# Nanobody substitutions at the surface of a CN hydrolase domain protein

The target, a CN hydrolase domain-containing protein from Candidatus Marsarchaeota group 2, had the sequence: MASIRGSMFRVAVTQMNAYSFDKHRNLRLVGRLLKASSKRSAQLVVFPELCVTGYSVLRDAVRVAESVPGPSTRFVSSLASELGLNVVIGMVEEYNGGVYDSAVLIDSSGDVTGFHST

The starting nanobody, numbered sequentially along its chain, was: QVQLQESGGGLVQPGGSLTLSCAASGYDYIILAMGWFRQAPGKENEGVAAIFLSNGTTTYADSVKGRFTISRDNAKDTVYLRMNSLKPEDTAIYYCASLSLNRRKLTVQLYWGQGTQVTVSS

Folding the sequences together gives this model.
């Protein structure tokens, strides 16, 4: 579910219960929430930490990690560009041989940037 | 943590112009959007203008459209509000706000400046 916050910053703050290790199902839910937020004239859609990969077992994170860009961010990038949305999503990122709990910014042109937290 | 510092407020006659600026500083953040809000005595805080930094998209309150322009300096994490054709009704404390990603907590947070007074009076 997404709620729109602020008249100047039209931000959809989403709630989703991500399925651990089921990226396909999580991405389908992300897609539905992006489309819904676009219909409500959101400019930015913010998803929970680890929404793509499911909550938190960083000790198992290697199994679900992706480089950025990668399959999941390409899916979201294509949809963000189509809908004209800026998006923040959470996922497990593989980078330089490590895995990270990352927030990924995808802008309304589809440009993708990964961020880390350890 | 983001800290926001406004400047440029003051006293101006009706029909005059002012430019406000807001500089963001800090560490471990990515700014997603910046904007201006205002609060006149006895009134609720209202949004004035915003800019999303990724693509430059701007939004304005109806009461200021055509008179106010928000812009940014990409090199400095600084936004400006150029206010033309000022009216007594524009008198307020103007607050800068940023919508920023906290890189350590991975949360989007709203940060506020201390405010700068704009007074439009003869």
């Amino acid at each position: 579910m997404a709620s729109i916050r602020g008249s100047m910053f039209r931000v959809a703050v989403t709630q989703m219960n991500a399925y651990s290790f089921d990226k396909h199902r999580n991405l389908r839910l992300v897609g539905r929430l992006l489309k819904a937020s676009s219909k409500r004239s959101a400019q930015l859609v913010v998803f929970p930490e680890l929404c793509v990969t499911g909550y938190s077992v960083l000790r198992d994170a290697v199994r679900v990690a992706e480089s950025v860009p990668g399959p999941s961010t390409r899916f979201v990038s294509s949809l963000a560009s189509e809908l004209g949305l800026n998006v923040v999503i959470g996922m497990v990122e593989e980078y330089n041989g490590g895995v990270y709990d990352s927030a990924v910014l995808i802008d309304s042109s589809g440009d993708v940037t990964g961020f880390h937290s350890t | 943590q983001v800290q926001l510092q406004e400047s440029g407020g003051g006293l101006v006659q009706p029909g005059g112009s002012l430019t406000l600026s807001c500089a963001a500083s800090g560490y471990d953040y990515i700014i997603l959007a910046m904007g201006w809000f205002r609060q006149a005595p006895g009134k609720e805080n209202e949004g004035v203008a915003a800019i999303f930094l990724s693509n430059g998209t701007t939004t304005y309150a109806d009461s200021v459209k055509g008179r106010f322009t928000i812009s940014r300096d990409n090199a400095k994490d600084t936004v400006y509000l150029r206010m033309n054709s000022l009216k007594p009704e524009d008198t307020a404390i103007y607050y800068c706000a940023s919508l920023s990603l906290n890189r350590r907590k991975l949360t989007v947070q709203l940060y506020w400046g201390q405010g700068t007074q704009v007074t439009v009076s003869s």

The site comprised a hydrophobic strand surface (Val11, Leu44, Val46, Ala103, Leu105, Phe115), bordered by Met8, Phe9 and polar residues including Gln43, Asn86 and Ser108. All structures, and every gain, loss or lack of effect, were computational estimates rather than measurements.

## The contacts of CDR2 and CDR3

The first variant changed binder Phe52 to Tyr, Leu99 to Gly and Leu110 to Gln, and scored far below the starting design. No reliable complex was predicted. Phe52 had rested against target Gln43 and Leu44, Leu99 against Phe9, Val11 and Leu44, and Leu110 against Phe9. Stripping hydrophobic cover from Phe9 was a plausible cause.

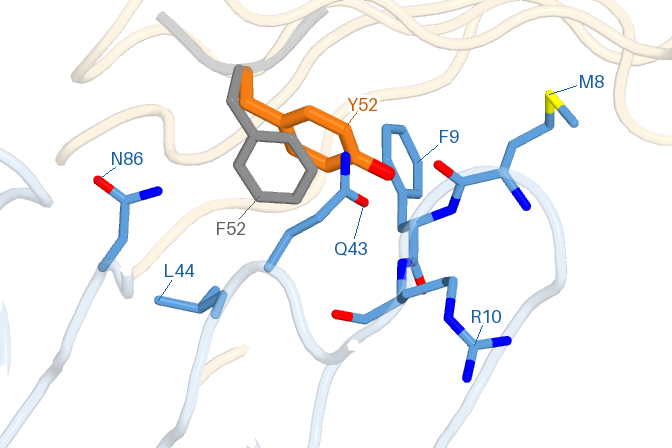
Phe52 to Tyr, overlaid on the earlier pose near target Phe9, Gln43 and Leu44, with the old side chain gray, the new orange and the target blue. Throughout, dashed lines are the polar contacts of just the one model drawn; a bond that most other predictions lack is treated as absent in the text.

Leu99 to Phe with Leu101 to Asp was predicted to be very harmful, leaving the binding position uncertain. Leu101 had covered target Ala103 and Phe115, where a carboxylate would probably shed water without finding a partner.

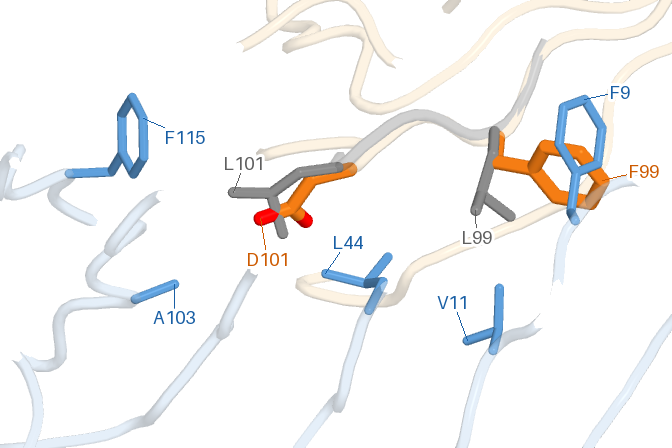
Leu99 to Phe and Leu101 to Asp, overlaid on the earlier pose near target Phe9, Leu44 and Phe115.

With Phe52 to Leu, Ser54 to Arg and Leu106 to Asp, the nanobody was much less likely to bind, by the model, and had no convincing placement. Ser54 had hydrogen-bonded to target Asn86, while Leu106 had touched target Asp101, Ala103 and Ser117. Repulsion between the aspartates was one possible explanation.

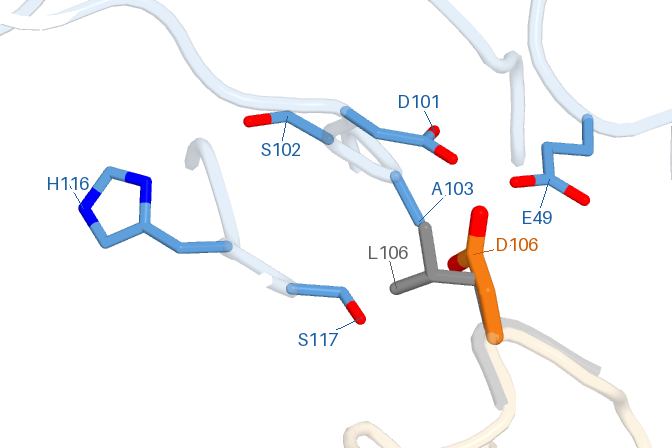
Leu106 to Asp, overlaid on the earlier pose near target Asp101, Ala103 and Ser117.

## The surroundings of target Phe9

Ala33 to Glu with Ser54 to Asn scored below the starting design. Glu33 kept alanine's contact with target Phe9 but brought charge to a nonpolar ring. Asn54 lay against target Leu105, giving up serine's hydrogen bond to Asn86 and its contact with Asp107. Either change may have outweighed the new contacts of binder Phe52 and Ala97.

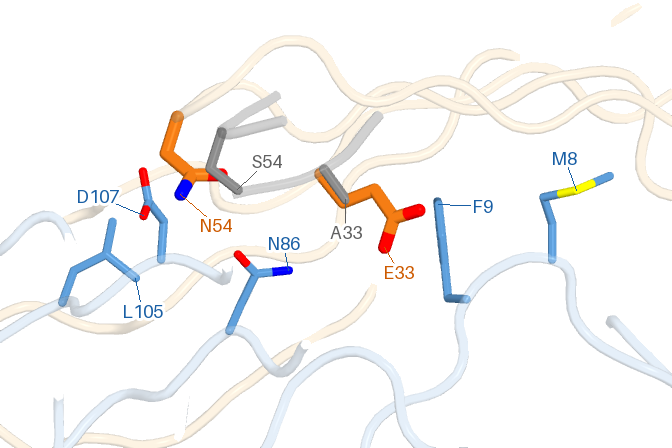
Ser54 to Asn and Ala33 to Glu, with target Phe9, Asn86, Leu105 and Asp107.

Leu99 to Arg with Leu106 to Val was predicted to be severely harmful, and the model could not settle on a complex. Arginine would have carried charge in among target Phe9, Val11 and Leu44, presumably a greater disturbance than shortening the side chain beside target Ala103.

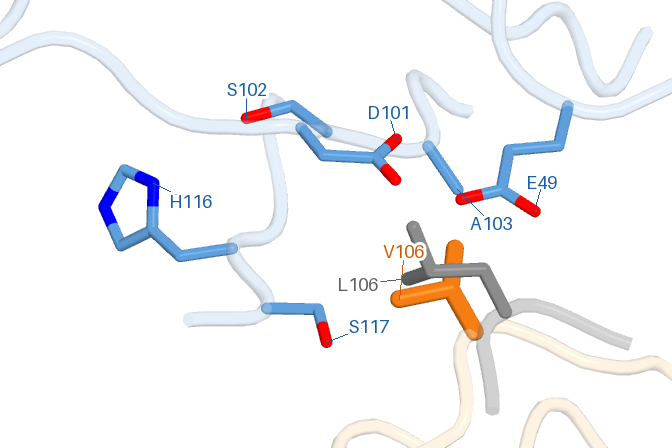
Leu106 to Val, overlaid on the earlier pose near target Asp101, Ala103 and Ser117.

Gly35 to Ala with Leu99 to Ile also scored far lower, without a dependable binding geometry. Gly35 had only grazed target Phe9. That an added methyl group and a moved branch point could together cost so much suggested a close steric fit around this ring.

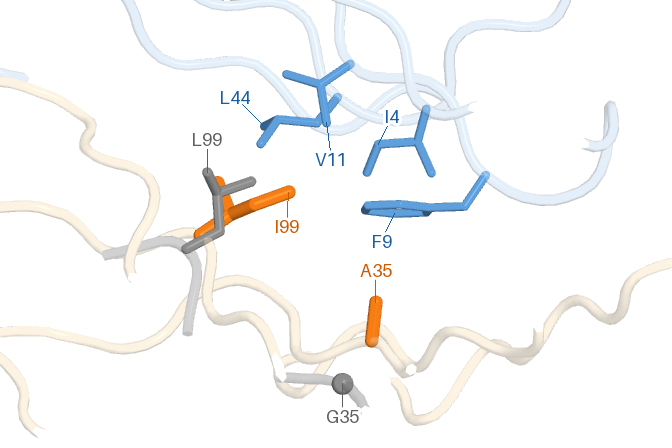
Leu99 to Ile and Gly35 to Ala, with target Phe9, Val11 and Leu44.

## The strand surface and its rim

Combining Phe52 to Leu, Leu101 to Ile and Leu106 to Pro made binding far less likely, by the model. All three remained nonpolar, so altered shape against target Leu44, Ala103 or Phe115 may have been responsible, but no trustworthy structure emerged to show it.

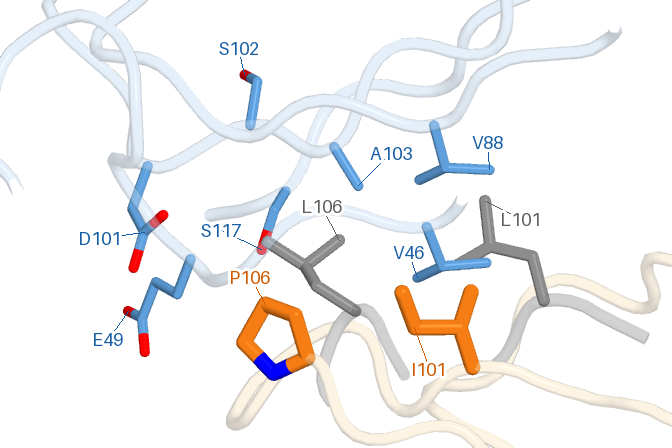
Leu106 to Pro and Leu101 to Ile, with target Val88, Asp101 and Ala103.

Leu32 to Ile, Ser54 to Gly and Leu106 to Pro together scored above the starting design and became the running best. Ile32 retained target Leu105 and also reached Leu44, extending the hydrophobic contact. Gly54 lost the hydrogen bond to target Asn86 and merely brushed Asp107 and Ser109, while Pro106 kept only target Ala103. The lost contacts were evidently dispensable here, although no single substitution could be credited.

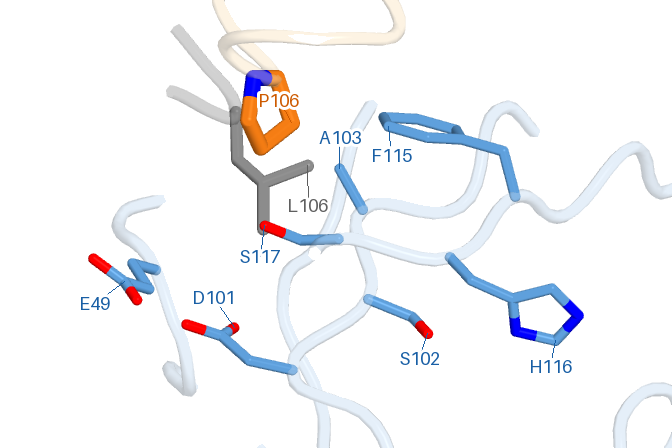
Leu106 to Pro, with target Asp101, Ala103 and Ser117.

Phe52 to Tyr, Ala97 to Asn and Leu101 to Ile were jointly predicted to be very harmful to the new running best. The nanobody shifted: Tyr52 kept target Phe9 but exchanged Gln43 for Asn86, and Ile101 left Phe115 for faint contact with Val88 and Ala103. Asn97, replacing an alanine at the edge of target Phe9, hydrogen-bonded to the Gly6 backbone. This apparently did not repay the loss of hydrogen bonds from binder Asn55 to target Ser108 and from Thr59 to target Gln43.

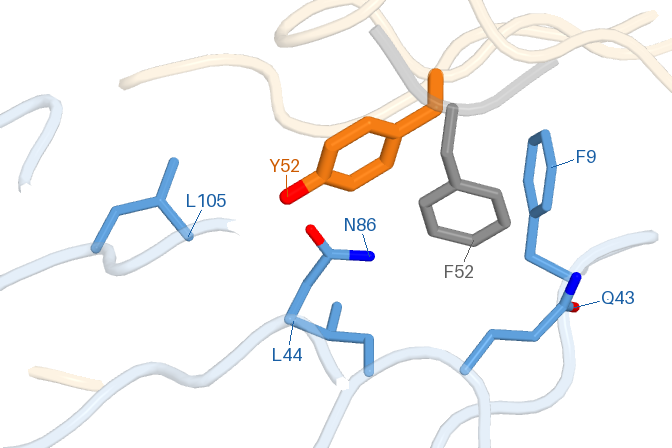
Phe52 to Tyr, with target Phe9, Gln43 and Asn86.

## Binder positions 35 and 106

Gly35 to Trp with Pro106 to Leu scored far below the running best and yielded no credible complex. Leucine had already been accommodated beside target Ala103 in the starting design, so the likelier cause was tryptophan crowding target Phe9.

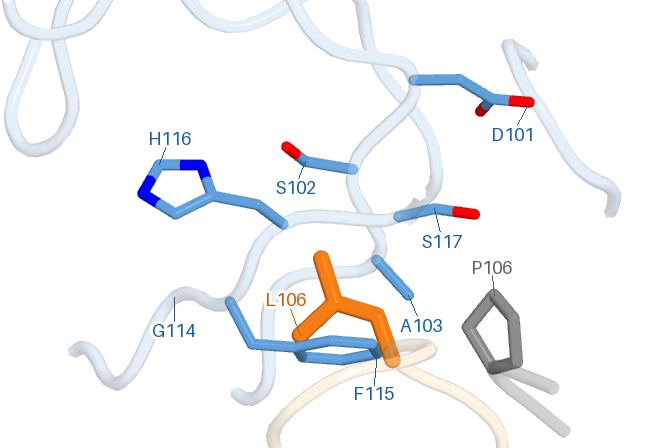
Pro106 to Leu, overlaid on the earlier pose near target Ala103, Phe115 and Ser117.

The variant carrying Gly35 to Val, Leu99 to Phe and Pro106 to Ala was less likely to bind, by the model. Val35 pressed against target Phe9, Phe99 added Ile4 and Val11 to leucine's partners, and Ala106 retained target Ala103. However, binder Phe37 lost target Met8 and Phe9, and Thr59 lost its hydrogen bond to Gln43. The extra bulk seemed to displace existing contacts.

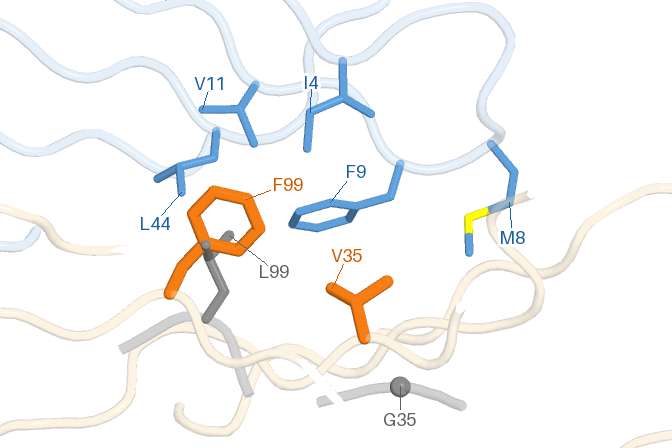
Leu99 to Phe and Gly35 to Val, with target Ile4, Phe9, Val11 and Leu44.

## The polar border at CDR2

Phe52 to Leu, Gly54 to Arg and Pro106 to Glu were predicted to be highly harmful in combination, and the docking became unreliable. The variant removed an aromatic ring from target Phe9 and Gln43, introduced a long side chain near Asp107 and Ser109, and put charge beside Ala103. Their effects could not be separated.

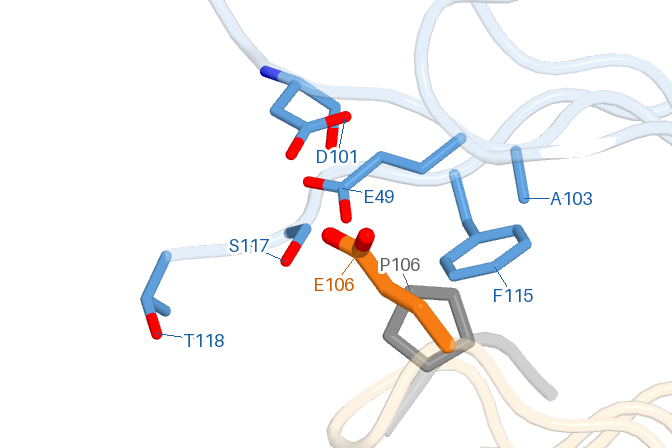
Pro106 to Glu, overlaid on the earlier pose near target Glu49, Asp101 and Ala103.

Gly54 to Arg with Thr59 to Gln likewise scored far lower, with no well-defined complex. Thr59 had touched target Met8 and hydrogen-bonded to Gln43, a spacing that glutamine might overshoot. Every variant containing Arg54 fared poorly despite the nearby target Asp107, perhaps for lack of room.

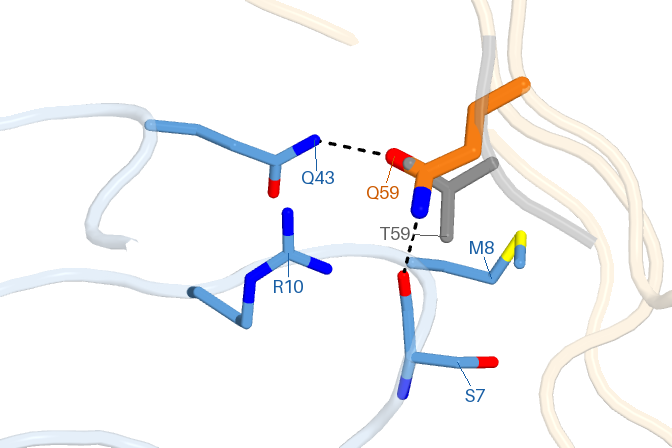
Thr59 to Gln, with target Met8, Arg10 and Gln43.

## The periphery and target Phe115

Leu53 to Ile with Asn102 to Gly was predicted to be helpful and was carried forward. Neither residue at position 53 made a persistent contact, and Gly102, like asparagine, only skimmed target Phe115. Binder Ile30 gained target Gly114, but the contacts did little to explain the improvement.

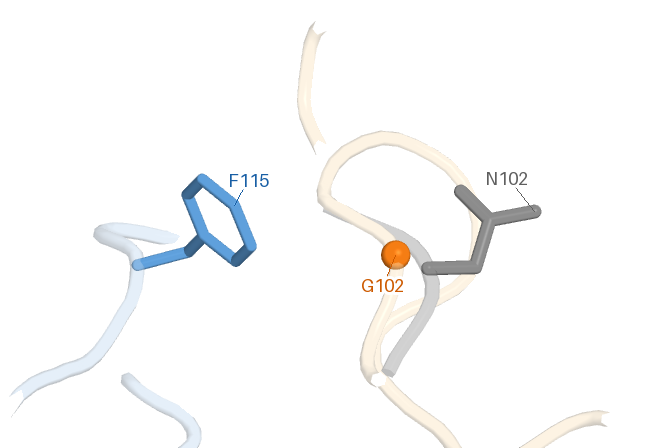
Asn102 to Gly, with target Phe115.

Ile31 to Val with Thr107 to Ser scored higher again and became the running best. Position 31 still lacked a stable contact, while Ser107 came lightly against target Ala103. Binder Leu101 exchanged target Ala103 for Val88, and Val108 lost target Leu44. Any benefit was probably indirect, through loop adjustment.

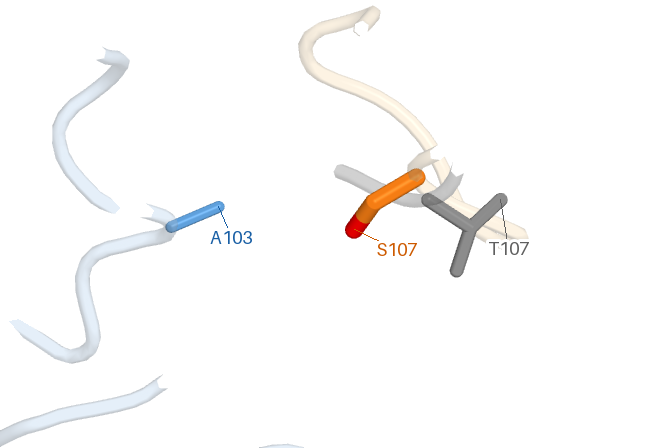
Thr107 to Ser, with target Ala103.

Ile32 to Tyr with Arg103 to Met made the nanobody far less likely to bind, by the model, which found no secure arrangement. Tyrosine may have been too large for the space against target Leu44 and Leu105. Binder Arg103 had lain along target Phe115 and Thr118 and hydrogen-bonded to the His116 backbone, a bond that methionine's side chain could not replace.

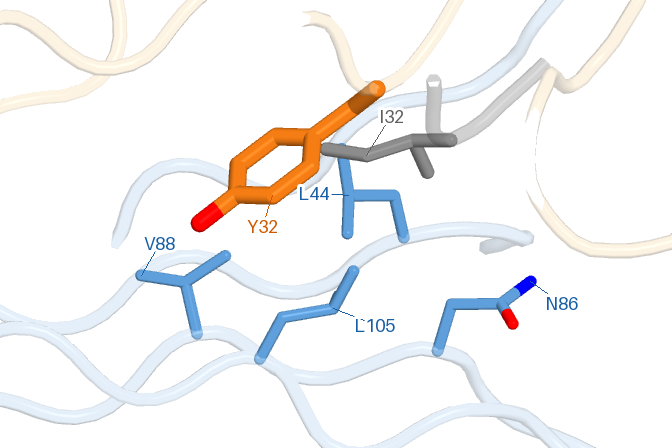
Ile32 to Tyr, with target Leu44, Asn86, Val88 and Leu105.

## What the predictions favored

The best design carried Ile31 to Val, Leu32 to Ile, Leu53 to Ile, Ser54 to Gly, Asn102 to Gly, Leu106 to Pro and Thr107 to Ser. It scored far above the start, with a confidently predicted interface, and its sequence was: QVQLQESGGGLVQPGGSLTLSCAASGYDYIVIAMGWFRQAPGKENEGVAAIFIGNGTTTYADSVKGRFTISRDNAKDTVYLRMNSLKPEDTAIYYCASLSLGRRKPSVQLYWGQGTQVTVSS

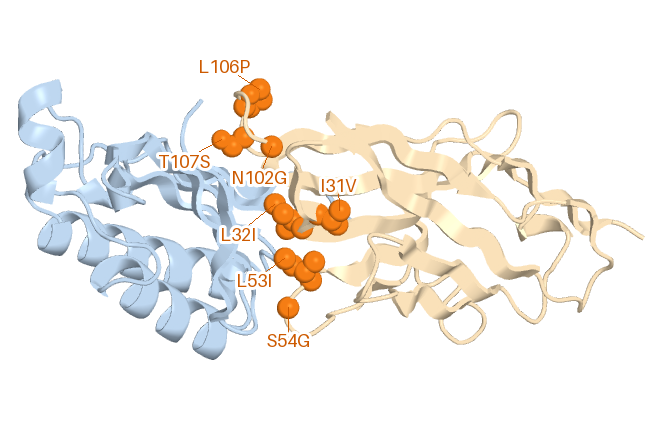
The whole final complex, with the target pale blue, the binder pale orange and side chains differing from the start as orange spheres.

The predictions favored a closely fitted nonpolar enclosure for target Phe9, built from binder Ala33, Phe37, Ala50, Phe52, Ala97, Leu99 and Leu110, with glycine at 35. The strand surface suited medium aliphatic side chains: Ile32 on target Leu44 and Leu105, Leu101 on Val88 and Phe115, and Val108 on Val46 and Val88. At the rim, the best model had hydrogen bonds from binder Thr59 to target Gln43, from Gly54 and Asn55 to the Ser108–Ser109 loop, and from Arg103 to the His116 backbone.

Because substitutions always came in groups, the cautions remained inferences. The predictions favored keeping Phe52, Leu99 and Leu101, since even conservative replacements appeared only in poorer variants, and avoiding bulk at 35 and 54, acids at 33 and 106, and charge against the hydrophobic surface.